The target is a DUF4890 domain-containing protein from Flavobacteriaceae.

Target sequence (possibly a single domain): MKKLILLAITFFAMNVCMAQDPIYQNGNDRFEKEAYKLAKEYNKKLVLSGKQFNLFQKKIEEFKIKREKIEKQYKGKEKLDMLYKLQAQETGEMRNILTQPQFRLYEEIKPKYQPLEVVE

Starting minibinder: MSVEELKREALEIIDALLSGEMDKEAAARILKRIRRVLREFRDVLDDEDAREFYRVMKLIYNFLPPRPLNERRVRDAREVAEMAVERLGQ

Predicted starting complex, target first:
Amino acid sequence: MKKLILLAITFFAMNVCMAQDPIYQNGNDRFEKEAYKLAKEYNKKLVLSGKQFNLFQKKIEEFKIKREKIEKQYKGKEKLDMLYKLQAQETGEMRNILTQPQFRLYEEIKPKYQPLEVVE
Amino acid sequence: MSVEELKREALEIIDALLSGEMDKEAAARILKRIRRVLREFRDVLDDEDAREFYRVMKLIYNFLPPRPLNERRVRDAREVAEMAVERLGQ
Repeated sequence: MKKLILLAITFFAMNVCMAQDPIYQNGNDRFEKEAYKLAKEYNKKLVLSGKQFNLFQKKIEEFKIKREKIEKQYKGKEKLDMLYKLQAQETGEMRNILTQPQFRLYEEIKPKYQPLEVVE
Repeated sequence: MSVEELKREALEIIDALLSGEMDKEAAARILKRIRRVLREFRDVLDDEDAREFYRVMKLIYNFLPPRPLNERRVRDAREVAEMAVERLGQ
């Protein structure tokens, strides 16, 4: 039972973990890491509580995923128009996470932290 | 300073921000007091109360830059202070 069964269980567990998770986790990890870094930069100014930080980071991640989808599907003026609307939607949703003073500061600093004109 | 002394100074800073007219000289005095407590709070951030006081002072400081006084920024700093009084005074 002992050593042979233990090795088989270990081998199957490793294979199942890698086979099911790597593709989705890898894509998810990139946006999650980018959102975390951006949320940390905002936190230097916004001074978020632990709960606010988690919600803020998740919202940033959600909109990074949506942004990439737009950038892959559209070009030129149409892309810029859609990215502008997306940015406005993100800003509006932050109202539910931030206090009014924090939200006003967020709006003021967002053009520096998330410029719309990232690409040419 | 001890944690208790820092918390008392932070509350006095909040009171000063809420109770007086805010001209350039008053803001400069408040900013100087905030910078001092922020510096000292960093040495005691393992204390949970000290972390909450630090966050409040940091946010107020971020609204009152040494630039020309902005009435909206002062109003926002006072709003932060008013909300903090409810939490920290409990």

Every structure and binding effect described here is computed, and none has been measured.

## Variant 1: positions 63 and 73

The binder gets tyrosine in place of Phe63 and methionine in place of Arg73. Phe63, on helix 3, rests against the target's Pro101 and Leu105, while Arg73, on helix 4, forms a salt bridge with the target's Glu108.

Predicted affinity decreases, and the binder no longer has a reliable placement. Adding a hydroxyl beside nonpolar residues and removing a charge pair could each be costly.

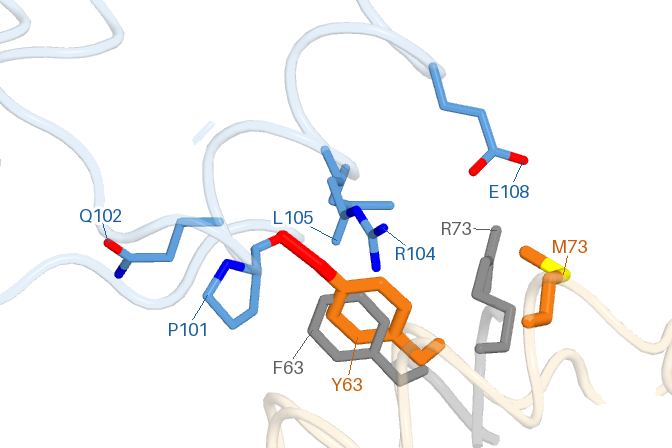
Tyrosine in place of Phe63 and methionine in place of Arg73, with old side chains gray, new ones orange, and target residues including Pro101, Leu105 and Glu108 blue. Dashes in these pictures mark polar contacts in a single prediction; the description keeps to bonds found in a majority of the models.

## Variant 2: position 56

Here alanine goes in place of Val56, a helix 3 residue that makes no consistent contact with the target.

Computed binding goes up, so this becomes the parent sequence. Ala56 doesn't reach the target either. Alanine favors helices more than valine does and may steady this one, but the contacts themselves offer no explanation.

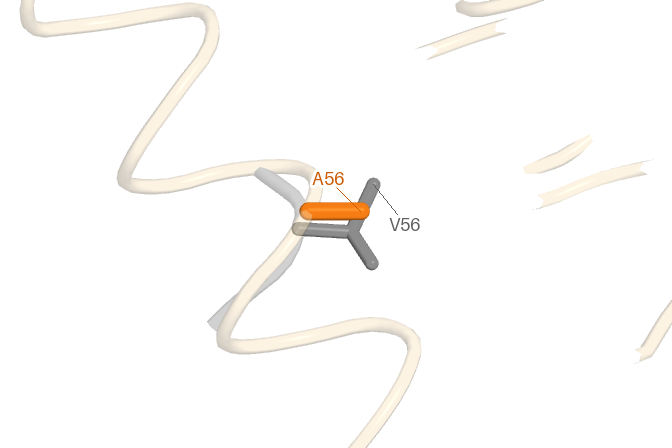
Alanine in place of Val56, with no target residue near enough to draw.

## Variant 3: positions 79 and 83

Helix 4 takes tyrosine in place of Glu79 and histidine in place of Met83. Glu79 touches the target's Pro101 and pairs with its Arg104, and Met83 lies against its Thr99.

The variant scores far below the parent sequence, with no dependable binding geometry. Two flexible side chains have become rings, which may fit this surface poorly.

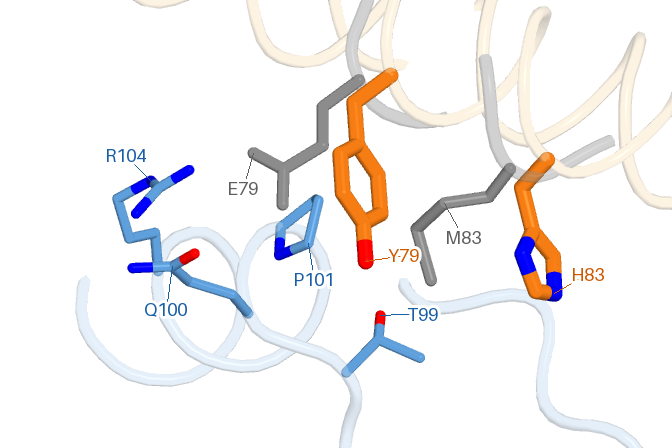
Tyrosine in place of Glu79 and histidine in place of Met83, near target residues Thr99, Pro101 and Arg104.

## Variant 4: positions 73 and 79

This variant has glutamine in place of both Arg73 and Glu79, the binder's salt bridge partners for the target's Glu108 and Arg104, respectively.

Predicted affinity decreases sharply and the docking becomes uncertain. Glutamine can hydrogen bond but carries no charge, so it may replace neither the ion pairs nor their contribution to positioning helix 4. The individual costs can't be separated.

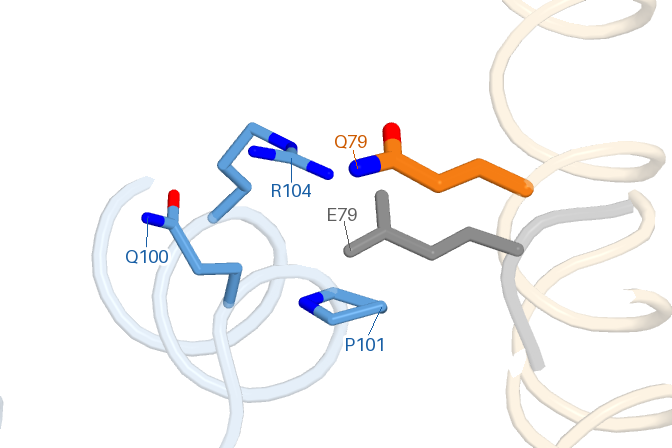
Glutamine in place of Glu79, laid onto the parent's pose near target residues Gln100, Pro101 and Arg104.

## Variant 5: position 66

The mutation is leucine in place of Pro66, which sits in the binder's loop between helices 3 and 4 and has no lasting target contact.

It is predicted to be deleterious. Leu66 also stays off the target, so any effect is presumably indirect, perhaps through the loop's shape or flexibility.

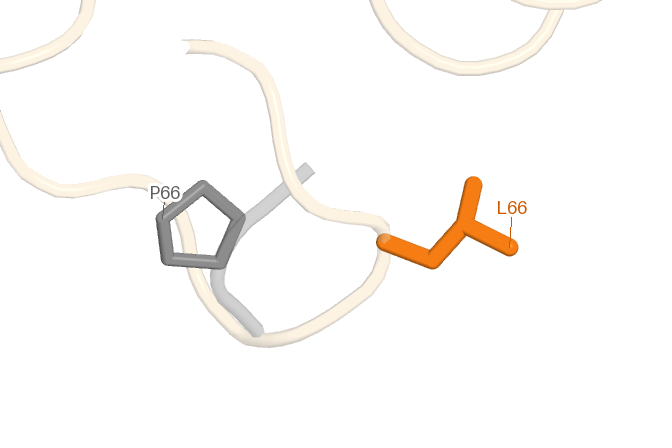
Leucine in place of Pro66, with the old binder laid onto the new pose and no target residue close enough to show.

## Variant 6: position 76

Next comes glutamate in place of Asp76, a helix 4 residue that forms a salt bridge with the target's Arg104.

Computed binding goes down steeply, and no trustworthy complex emerges. The charge is unchanged and the side chain is just one methylene longer, which suggests that this site depends on reach and geometry as well as charge.

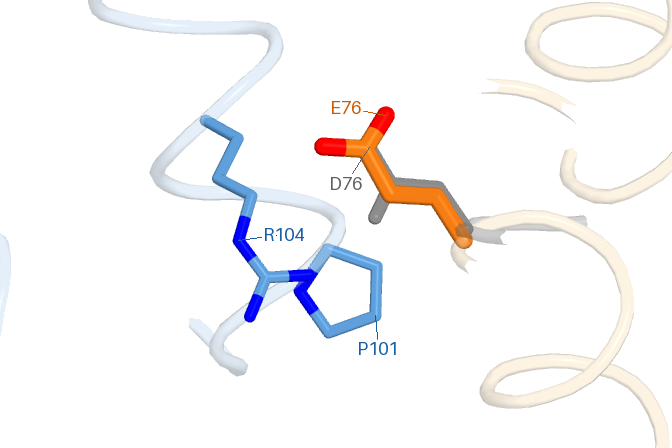
Glutamate in place of Asp76, beside target residues Pro101 and Arg104.

## Variant 7: positions 55 and 80

The binder carries phenylalanine in place of Arg55 and isoleucine in place of Val80. Arg55, on helix 3, lies along Val47 and Ser49 in a target loop. Val80, on helix 4, meets the target's Pro101.

Together these are predicted to be strongly deleterious, leaving the binder's position unresolved. A rigid ring may not follow the loop as arginine can, or isoleucine may crowd the proline.

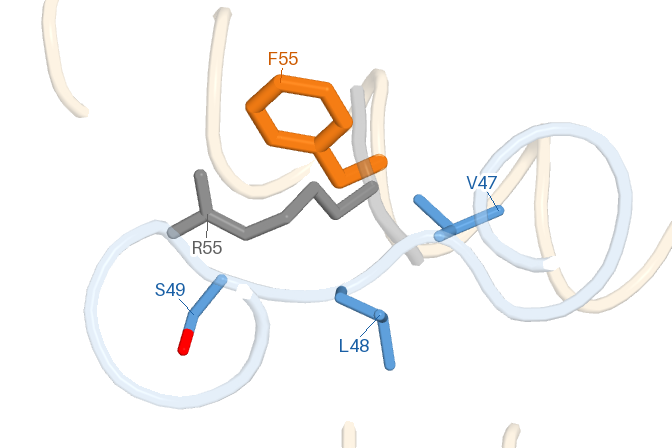
Phenylalanine in place of Arg55, next to target residues Val47, Leu48 and Ser49.

## Variant 8: positions 59 and 63

Helix 3 receives valine in place of both Leu59 and Phe63. Leu59 nestles against the target's Leu46 and Val47, and Phe63 covers its Pro101 and Leu105.

This scores well below the parent sequence and gives no credible docked structure. Valine is hydrophobic, but it is probably too short to fill the same space, and its branching near the backbone suits a helix less well.

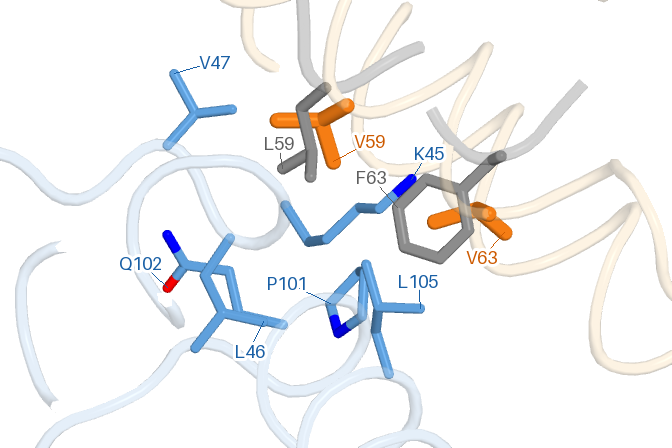
Valine in place of Leu59 and Phe63, facing target residues Leu46, Val47, Pro101 and Leu105.

## Variant 9: positions 73 and 79

Now there is lysine in place of Arg73 and isoleucine in place of Glu79. Arg73 pairs with the target's Glu108, while Glu79 contacts its Pro101 and Arg104.

Predicted affinity increases, and both mutations join Ala56 in the parent sequence. Lys73 keeps the bridge to Glu108. Ile79 gives up the one to Arg104 but stays against Pro101, which the binder's Asp76 now touches too. The binder's Asn62 loses its hydrogen bond to the backbone of target Lys44.

Unlike the glutamine pair, this combination retains a positive charge at 73 and offers the proline a nonpolar neighbor. Either feature could account for the difference.

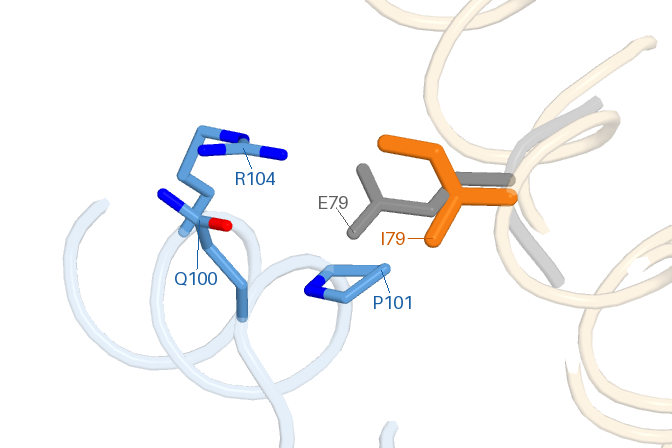
Isoleucine in place of Glu79, near target residues Gln100, Pro101 and Arg104.

## Variant 10: positions 59 and 79

The mutations are serine in place of Leu59, which contacts the target's Leu46 and Val47, and valine in place of Ile79, which contacts its Pro101.

Computed binding goes down a long way, and the model can't settle on an arrangement. Both mutations remove nonpolar surface. Small, polar serine looks like the more drastic change, though neither is tested alone.

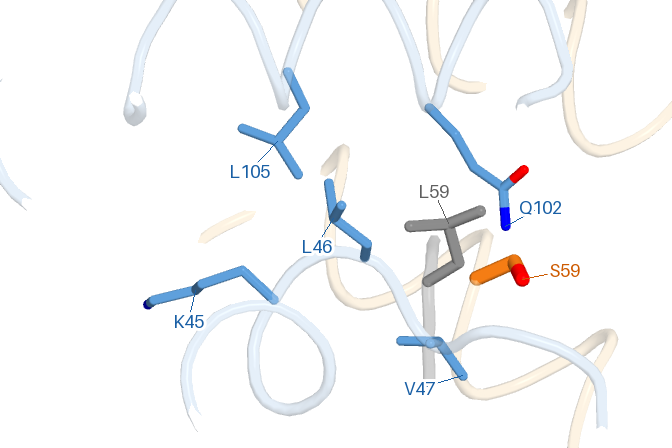
Serine in place of Leu59, overlaid on the parent's pose by target residues Leu46 and Val47.

## Variant 11: positions 49 and 79

This one puts glutamate in place of both Asp49 and Ile79 in the binder. Asp49, on helix 3, has no regular target contact, and Ile79 sits against the target's Pro101.

The result scores below the parent sequence. Glu49 remains away from the target, while Glu79 touches Pro101 and restores the salt bridge with Arg104. The binder's Met83 gains contact with Pro101 as its Asp76 loses it. An added salt bridge doesn't guarantee a predicted gain, and the contacts don't reveal which mutation is responsible.

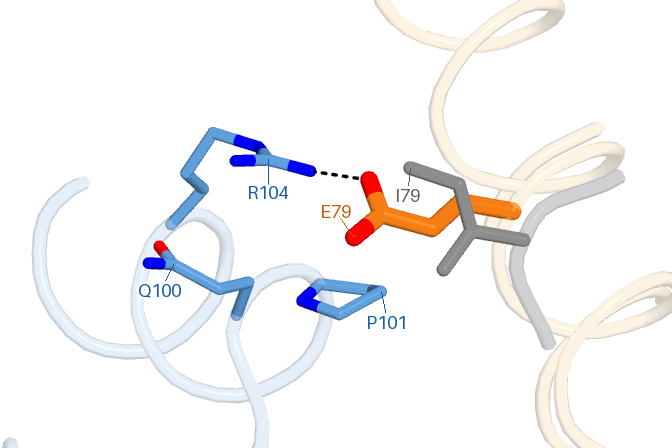
Glutamate in place of Ile79, alongside target residues Gln100, Pro101 and Arg104.

## Variant 12: position 63

Valine in place of Phe63 is now the only mutation. The binder's phenylalanine spans the target's Pro101 and Leu105.

Predicted affinity decreases greatly, with no well-defined binding mode. This mutation is therefore damaging without any change at Leu59, plausibly because a short side chain can't reach across to the target.

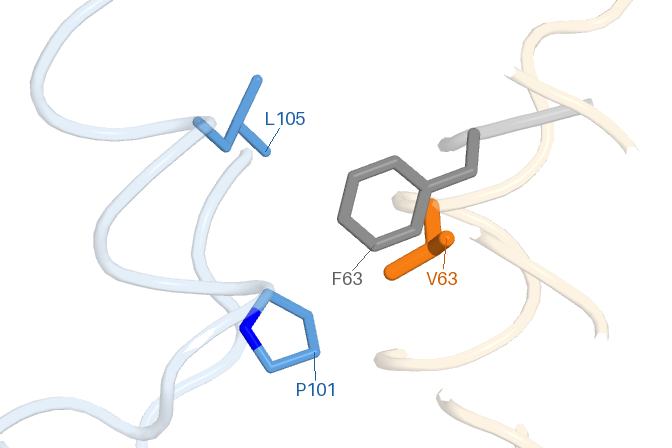
Valine in place of Phe63, superimposed on the parent's pose near target residues Pro101 and Leu105.

## Variant 13: position 70

The binder's loop before helix 4 gets lysine in place of Asn70, a residue without persistent target contacts.

This is predicted to be highly deleterious, and the complex can't be modelled with confidence. No lost contact explains it. Asparagine just ahead of a helix often caps it, so one possibility is that lysine unsettles the start of helix 4.

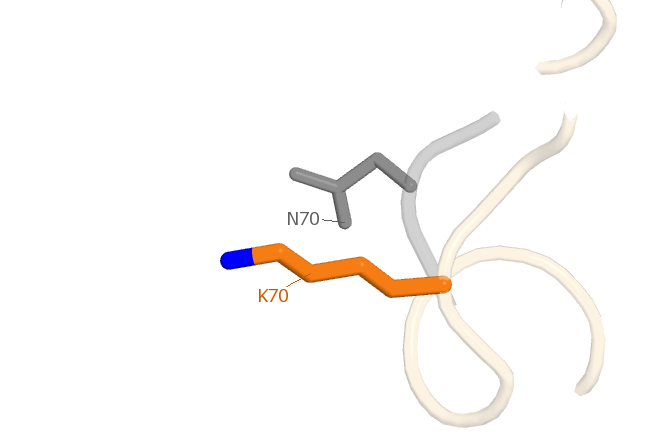
Lysine in place of Asn70, laid onto the parent's pose, with no target residue in drawing range.

## Variant 14: positions 59 and 63

Here the binder has tryptophan in place of Leu59 and tyrosine in place of Phe63. The original residues cover the target's Leu46 and Val47, and its Pro101 and Leu105, respectively.

Computed binding goes down heavily, and the binder's orientation is unclear. Enlarging this pair fares poorly, as shrinking it does, which hints at limited room between helix 3 and the target.

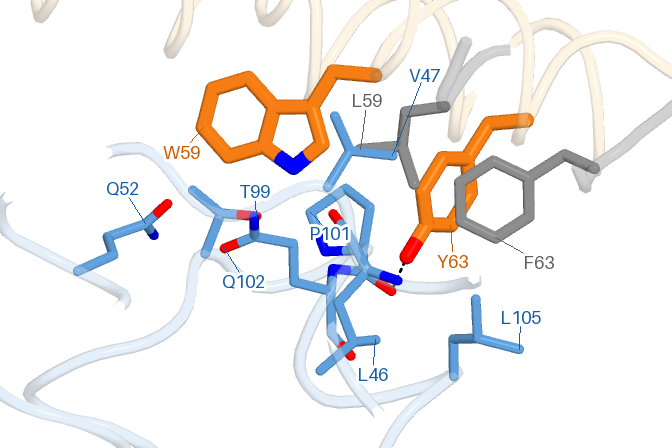
Tryptophan in place of Leu59 and tyrosine in place of Phe63, among target residues including Leu46, Val47, Pro101 and Leu105.

## Variant 15: positions 63 and 76

This variant combines alanine in place of Phe63 with glutamate in place of Asp76. Phe63 contacts the target's Pro101 and Leu105. Asp76 touches its Pro101 and Arg104, forming a salt bridge with the latter.

It scores far below the parent sequence and lacks a convincing placement. That fits the earlier single mutations, where shortening residue 63 and lengthening residue 76 each cause a large predicted loss.

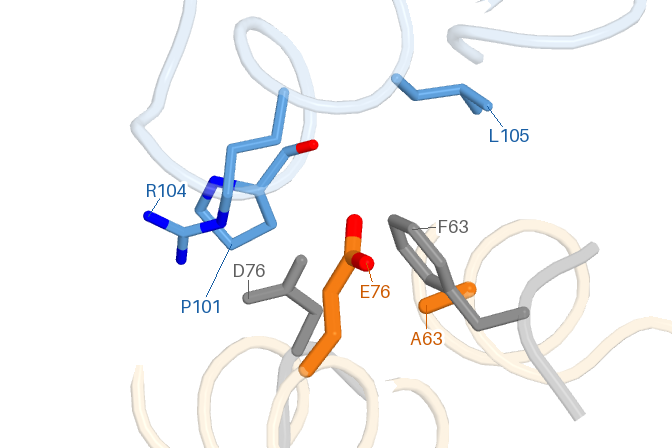
Alanine in place of Phe63 and glutamate in place of Asp76, set on the parent's pose near target residues Pro101, Arg104 and Leu105.

## Variant 16: positions 63 and 66

The binder takes leucine in place of both Phe63 and Pro66. Phe63 lies against the target's Pro101 and Leu105, and Pro66 stays clear of the interface.

The pair is predicted to be beneficial and is carried into the parent sequence. Leu63 contacts Leu105 but not Pro101, and Leu66 has no consistent target partner. The binder's Asn62 regains its hydrogen bond to the backbone of target Lys44 and also leans against target Lys45.

Leucine reaches farther than valine with less bulk than phenylalanine, so it may let helix 3 seat better. Leu66 alone is unfavorable in an earlier parent, which points toward Leu63, but the two could also work together.

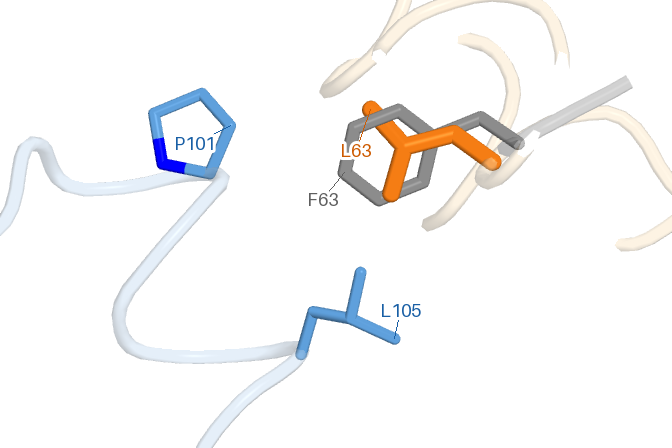
Leucine in place of Phe63, by target residues Pro101 and Leu105.

## Variant 17: position 79

The single mutation is glutamate in place of Ile79, the binder residue resting on the target's Pro101.

It is predicted to be neutral, and the parent sequence keeps isoleucine. Glu79 still touches Pro101 but forms no salt bridge this time, while the binder's Asp76 adds close contact with target Arg104. In this background, either side chain seems able to cover the proline.

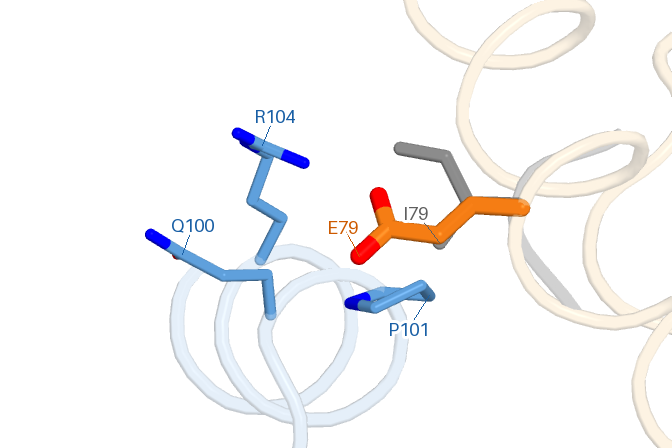
Glutamate in place of Ile79, with target residues Gln100, Pro101 and Arg104.

## What the predictions favor

The best design is variant 16, carrying Ala56, Leu63, Leu66, Lys73 and Ile79. It scores far above the starting design, and its interface is predicted with confidence.

Final sequence: MSVEELKREALEIIDALLSGEMDKEAAARILKRIRRVLREFRDVLDDEDAREFYRAMKLIYNLLPLRPLNERKVRDARIVAEMAVERLGQ

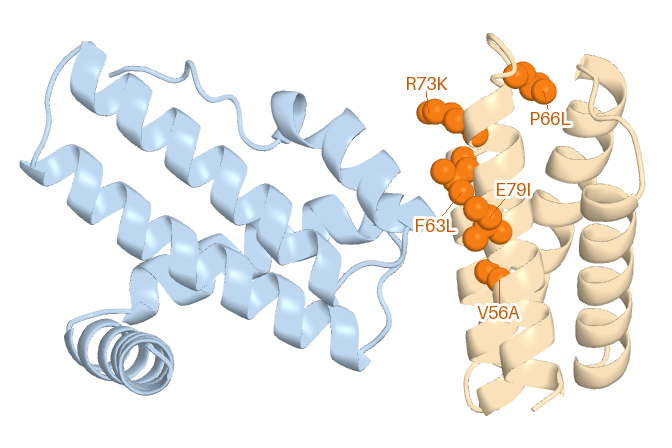
The whole final complex, with the target pale blue, the binder pale orange, and side chains that differ from the start as orange spheres.

On binder helix 3, the predictions favor medium-sized hydrophobic side chains: Leu59 against the target's Leu46 and Val47, and Leu63 against its Leu105, where phenylalanine also serves. The binder's Arg55 and Lys58 flank target Val47, and its Asn62 hydrogen bonds to the backbone of target Lys44 and Lys45. Positions 58 and 62 are never varied, so their preferences remain open.

On helix 4, they favor a positive residue at 73 for the target's Glu108 and a short acid, Asp76, for its Arg104. The binder's Ile79 and Val80 cover target Pro101, and its Met83 meets target Thr99. Position 79 needs no charge and accepts isoleucine or glutamate. The binder's Arg72 sits close to target Arg104 despite their like charges, an untested feature.

The clearest things to avoid are valine at binder position 63, glutamate at 76 and lysine at 70, each strongly deleterious in prediction by itself. Shrinking or enlarging Leu59, tyrosine at 63 and removing the charge at 73 also look unfavorable, though only in combination with other mutations. Residues off the interface deserve care too, since positions 56, 66 and 70 all shift computed binding without steadily touching the target.